Fitting an antibody to an acidic site on a fungal protein

The site posed a problem of mixed chemistry. Acidic side chains, which are costly to withdraw from water without a polar partner, lay among aliphatic groups and exposed backbone on neighboring strands and loops. They belonged to the target, a Ser-Thr-rich glycosyl-phosphatidyl-inositol-anchored membrane family-domain-containing protein from Agaricales, possibly represented here by a single domain. All structures and binding effects described below were computed, not measured.

Target sequence: MKFFATLLASSFTVATVAAQFGSALVINTPARLVEGQSALLTWSGGVAPYELSVQAGNAPGKTLEDLGKQDGTSFTWQVDIAAGTSVEFEVVDSAGSVAQSAAVTIQ

Starting antibody Fv: VH: EVQLVESGGGLVQPGGSLRLSCATSGFELDFFSMSWVRQPPGKALEWLGFIKNAAEGETTEYSASVKGRFSISRDNSQSILYLQMNTLRAEDSATYYCARGLSSSGIFRYWGQGTSVTVSS VL: DIVMTQSPSSLAVSAGEKVTMSCKSSQSLFDSSSGKNLLAWYQQKPGQSPKLLIYWASTRSSGVPDRFTGSGSGTDFTLTINGVQAEDLAVYYCKQSRNLYTFGGGTKLELK

Numbering ran sequentially along each chain. Antibody residues are labeled heavy or light, and all others are the target's. Initially, heavy CDR-H1 lay along Lys62 to Asp66, heavy Arg100 formed salt bridges with Glu65 and Asp80, and the light chain met Gly36 and Gln78. Each step modified the best design so far and was compared with it.

The first step, heavy G26R, replaced a CDR-H1 glycine whose backbone was hydrogen-bonded to that of Asp66. Predicted binding was stronger, and the mutation was kept. The arginine preserved that bond, packed against Asp66 and formed a salt bridge with it. Engaging the acidic side chain apparently outweighed the loss of a hydrogen bond from heavy Glu1 to Asp66.

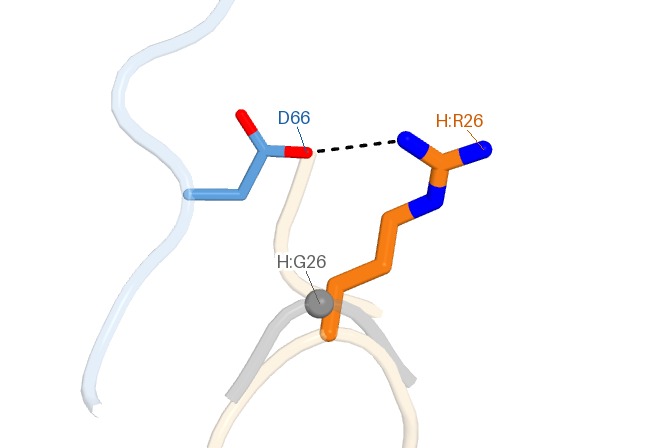
Heavy G26R beside Asp66, with the old side chain in gray, the new one in orange and target residues in blue. The close-ups each come from a single predicted structure, whose polar contacts are dashed; some don't hold up in repeat predictions, and the text doesn't count them.

Heavy R26H + light S62H exchanged that arginine together with a CDR-L2 serine whose backbone bonded to Gln78. Predicted binding was essentially unchanged, and neither mutation was kept. Both backbone bonds survived, and heavy His26 offered Asp66 a hydrogen bond in place of the salt bridge, suggesting that a full charge was not essential there.

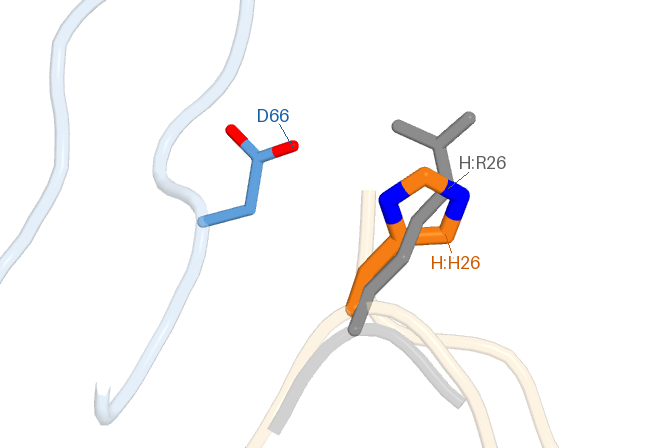
Heavy R26H beside Asp66.

Heavy A54E + heavy L102S altered a CDR-H2 alanine with no persistent target contact and a CDR-H3 leucine resting on Glu35 and Asp80. The pair was rejected, with much weaker predicted binding. No reliable bound arrangement emerged. Lost leucine packing or added negative charge near an acidic target could have been responsible, but the two were not separated.

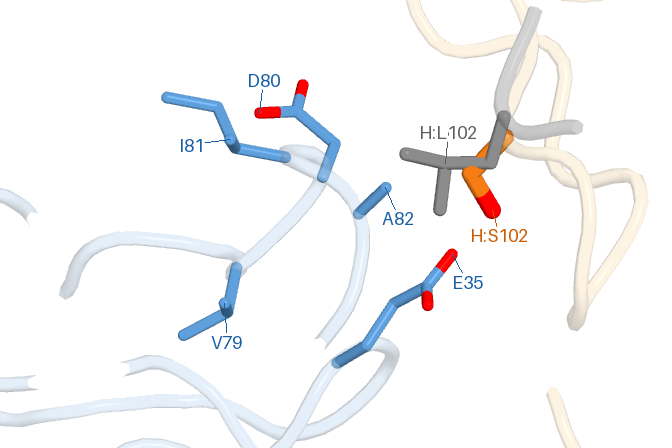
Heavy L102S with Glu35, Asp80 and Ile81.

Heavy E28L replaced a glutamate that lay against Lys62 and Leu64 and shared a backbone hydrogen bond with the latter. This made no appreciable difference to predicted binding, and the glutamate stayed. Leucine retained these contacts and also reached Thr63, so the position seemed to rely on backbone and packing more than charge.

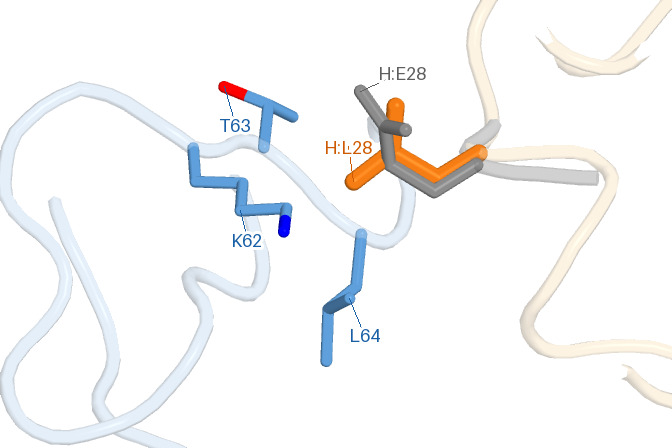
Heavy E28L with Lys62, Thr63 and Leu64.

Heavy F32S removed a CDR-H1 ring that rested on Ile81. Predicted binding became much weaker, and the mutation was discarded. The complex could not be modeled with confidence, plausibly because a small polar side chain left the nonpolar surface of Ile81 uncovered.

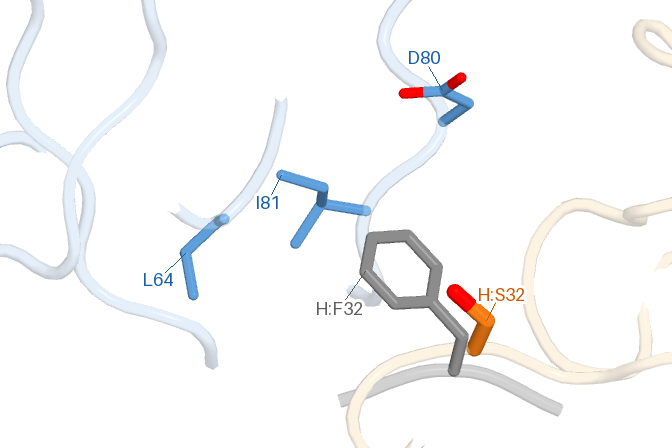
Heavy F32S with Leu64, Asp80 and Ile81.

Heavy E28I returned to the glutamate beside Lys62 and Leu64. Much weaker predicted binding ruled it out, and the antibody had no dependable placement. Since leucine had been tolerated, lost charge was an unlikely cause. Isoleucine branches next to the backbone and may have disturbed the hydrogen bond to Leu64.

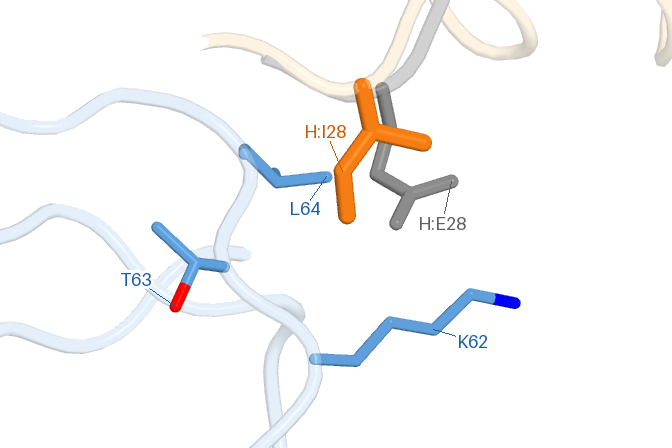
Heavy E28I with Lys62, Thr63 and Leu64.

Heavy E28W put a large ring in place of the same glutamate against Lys62 and Leu64. It was dropped because predicted binding was far weaker. Again there was no trustworthy complex to inspect, but the series suggested room for a flexible side chain of moderate size, unbranched at its base.

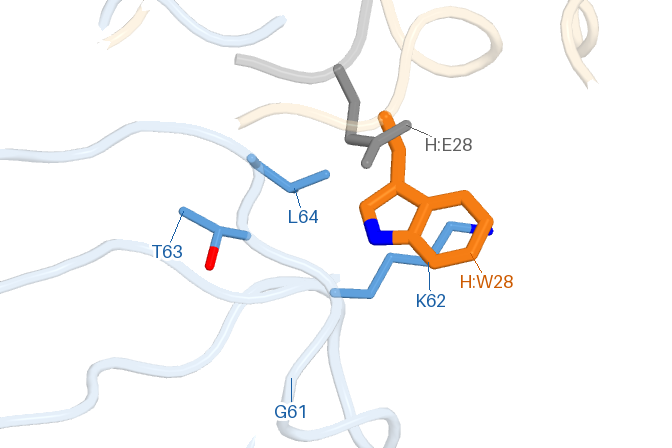
Heavy E28W with Gly61, Lys62, Thr63 and Leu64.

Light Y55H + light S62D changed a framework tyrosine, which hydrogen-bonded to the Gly36 backbone and both bonded to and packed on Gln78, and the serine whose backbone met Gln78. Predicted binding held level, so the pair was not adopted. Light His55 kept only the Gly36 bond, while light Asp62 and heavy Arg109 packed against Gln78. This packing may have offset the lost hydrogen bonds.

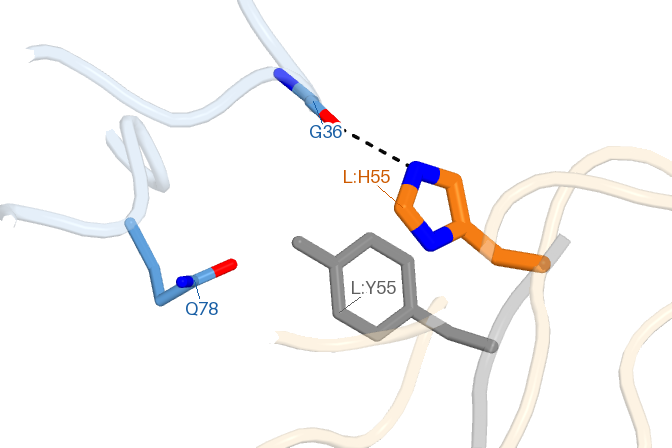
Light Y55H with Gly36 and Gln78.

Heavy F31Y added a hydroxyl to a ring lying on Leu64 and Thr85. The result was stronger predicted binding, and the tyrosine was carried forward. It touched the same residues as before, so the contacts did not explain the gain.

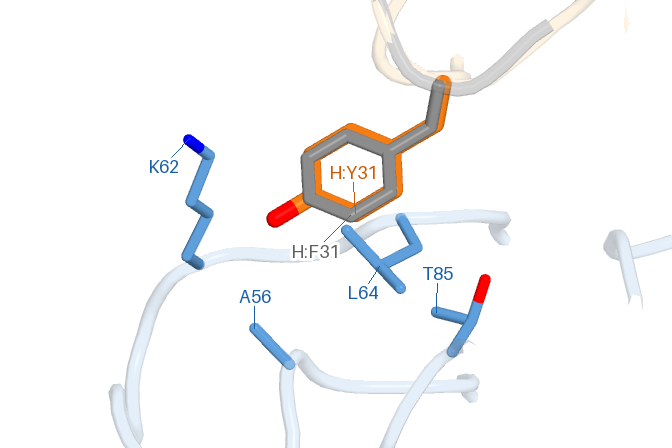
Heavy F31Y with Lys62, Leu64 and Thr85.

Heavy R100K + heavy L102F replaced the arginine bridging Glu65 and Asp80 and the leucine then touching Glu35, Asp80 and Ile81. With predicted binding about the same, neither was retained. Lysine maintained both salt bridges, heavy Phe102 lay against Gly36 and Asp80, and heavy Phe32 gained contact with Asp80. Preserving a cation and a large nonpolar group was apparently sufficient.

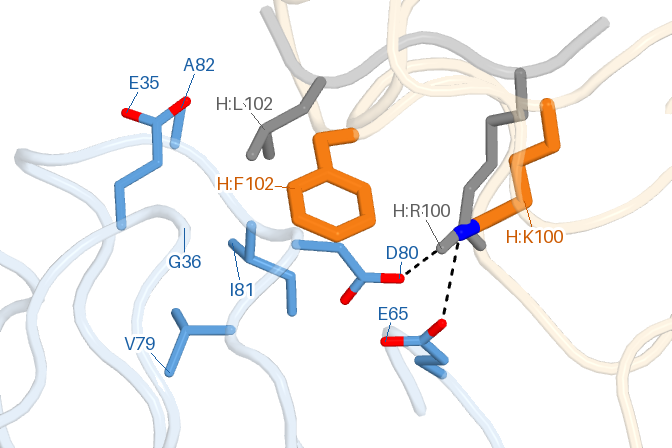
Heavy R100K + heavy L102F with Glu35, Gly36, Glu65, Asp80 and Ile81.

Heavy S103G removed a CDR-H3 side chain that only grazed Glu35 and Ala82. Predicted binding grew stronger, and the glycine joined the design. Its backbone hydrogen-bonded to that of Asp80, and the backbone of heavy Ser104 bonded to Glu35. Glycine's conformational freedom probably let the loop settle closer.

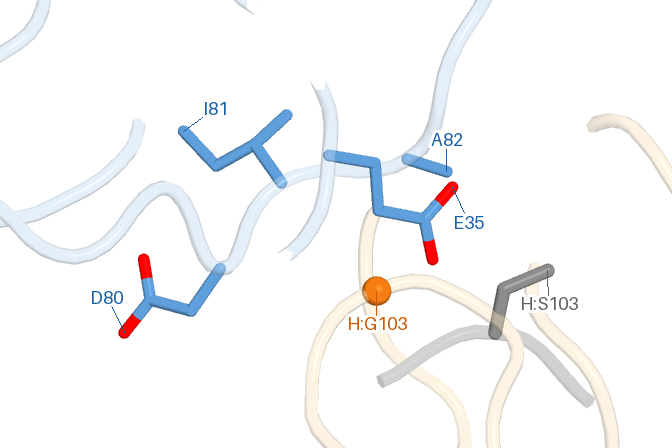
Heavy S103G with Glu35, Asp80, Ile81 and Ala82.

Heavy F27I + heavy F32L made two CDR-H1 rings aliphatic, the first in marginal contact with Leu64 and Glu65, the second resting on Ile81. The variant was set aside with far weaker predicted binding. No credible binding geometry was found. Either ring might have supported the loop's shape or its fit to the target.

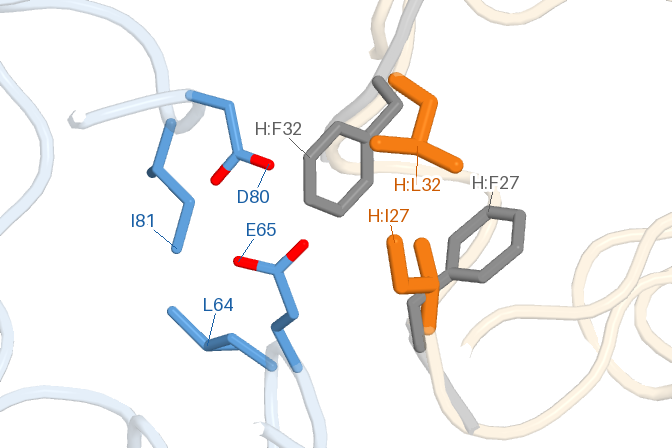
Heavy F27I + heavy F32L laid onto the earlier design's pose, with Leu64, Glu65, Asp80 and Ile81.

Heavy F32L + light Y55F combined the same replacement over Ile81 with removal of the hydroxyl from the tyrosine bonded to Gly36 and Gln78. Predicted binding was much weaker, and both were rejected. The antibody shifted: heavy Leu32 had no lasting contact, light Phe55 merely packed on Gln78, and heavy Arg26 left Asp66. New contacts from heavy Leu102 to Ile81 and Ala82 and from heavy Arg109 to Glu65 evidently did not compensate. Heavy F32L was a suspect in both combinations, although it was never tested alone.

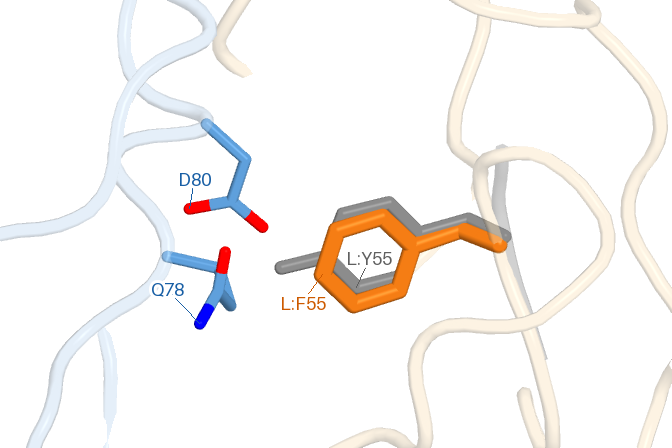
Light Y55F with Gln78 and Asp80, the earlier antibody superimposed on the variant's pose.

Heavy F32Y + heavy G103D changed the ring on Ile81 and the glycine bonded to Asp80. Weaker predicted binding meant that neither was kept. Heavy Tyr32 packed on Asp80 and Ile81 and hydrogen-bonded to Glu65, but heavy Asp103 lost the backbone bond and only brushed Glu35. Hydrogen bonds from heavy Ser104 to Glu35, and from heavy Arg109 and light Tyr55 to Gln78, also disappeared. Aspartate among acidic neighbors seemed the likelier cause, though it was not isolated.

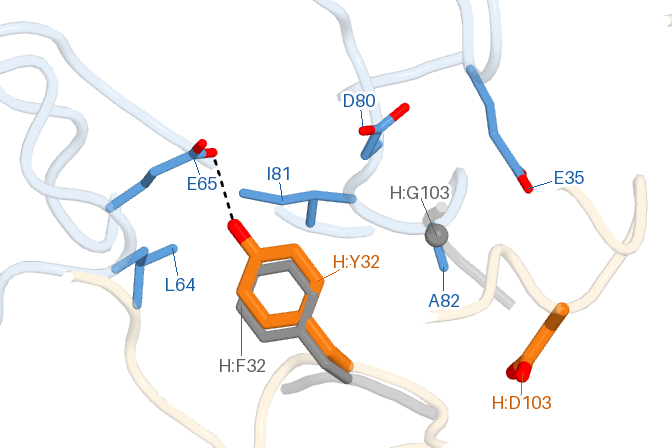
Heavy F32Y + heavy G103D with Glu35, Glu65, Asp80 and Ile81.

Heavy G101A + heavy S104N altered a glycine that scarcely reached Asp80 and the serine whose backbone bonded to Glu35. Together they gave stronger predicted binding and were adopted. Both new residues made only faint contact, the Glu35 bond was gone, and heavy Leu102 gained Gly36 while light Trp56 lost Gln37. The contacts offered no clear explanation, though a better-organized CDR-H3 was possible.

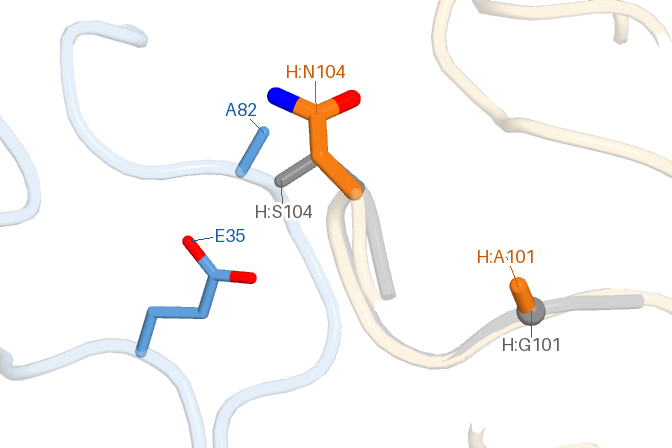
Heavy G101A + heavy S104N with Glu35 and Ala82.

Heavy R26G + heavy N104L removed the arginine paired with Asp66 and replaced the asparagine lying loosely near Glu35 and Ala82. Predicted binding came out much weaker, and the pair was discarded. Heavy Gly26 kept only its backbone bond, heavy Glu1 regained Asp66, and heavy Leu104 packed on and backbone-bonded to Glu35, while heavy Leu102 lost Gly36. Undoing the first step probably contributed, but the leucine may have shared responsibility.

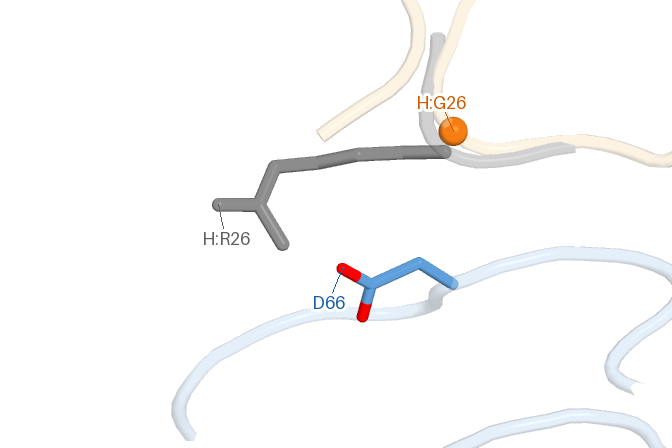
Heavy R26G beside Asp66.

Heavy R109L + light S62L replaced an arginine that had initially bonded to Gln78 and Asp80 but now hardly reached them, and the serine that packed on and backbone-bonded to Gln78. Predicted binding was stronger, and both were kept. Heavy Leu109 packed against Gln78 and Asp80, and light Leu62 against Thr76 and Gln78. Light Ser61 took over hydrogen bonding to Gln78 from light Arg60, while heavy Phe27 settled onto Glu65 and heavy Phe32 onto Asp80. Closer packing around a still hydrogen-bonded Gln78 was a plausible reason, with neither leucine individually credited.

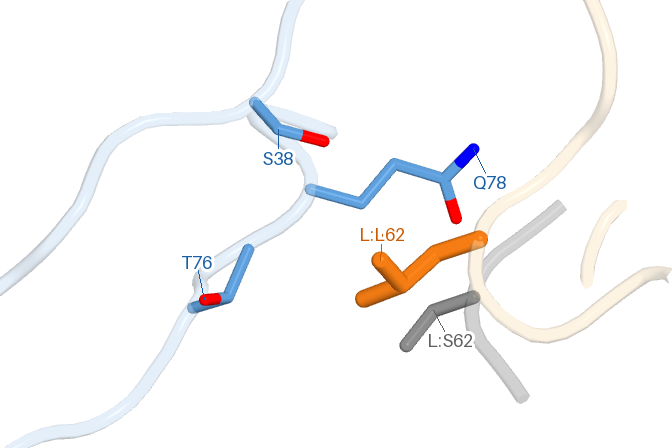
Light S62L with Ser38, Thr76 and Gln78.

The best design overall therefore carried heavy G26R + F31Y + G101A + S103G + S104N + R109L and light S62L. Its predicted binding was far stronger than that of the starting antibody, and its interface was modeled with confidence.

Final antibody Fv: VH: EVQLVESGGGLVQPGGSLRLSCATSRFELDYFSMSWVRQPPGKALEWLGFIKNAAEGETTEYSASVKGRFSISRDNSQSILYLQMNTLRAEDSATYYCARALGNSGIFLYWGQGTSVTVSS VL: DIVMTQSPSSLAVSAGEKVTMSCKSSQSLFDSSSGKNLLAWYQQKPGQSPKLLIYWASTRSLGVPDRFTGSGSGTDFTLTINGVQAEDLAVYYCKQSRNLYTFGGGTKLELK

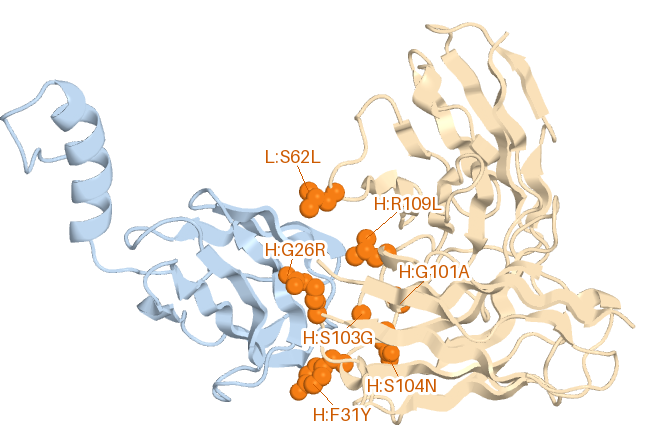
The final complex, with the target in pale blue, the antibody in pale orange and side chains differing from the start as orange spheres.

The predictions favored polar partners for the target's acids: arginine, or perhaps histidine, at heavy 26 for Asp66, and a cation at heavy 100 for Glu65 and Asp80. They favored tyrosine at heavy 31 over Leu64 and Thr85, phenylalanine at heavy 32 over Ile81, a large nonpolar residue at heavy 102, and glycine at heavy 103 to meet the Asp80 backbone. Alanine at heavy 101 with asparagine at heavy 104 was preferred as a pair, as were leucines at heavy 109 and light 62 around Gln78, with a hydrogen-bonding ring at light 55 facing Gly36. They argued against isoleucine or tryptophan at heavy 28 and serine at heavy 32. Less certainly, because these appeared only in combinations, they also disfavored leucine at heavy 32, serine at heavy 102, aspartate at heavy 103 and loss of the hydroxyl at light 55 without another hydrogen-bonding group.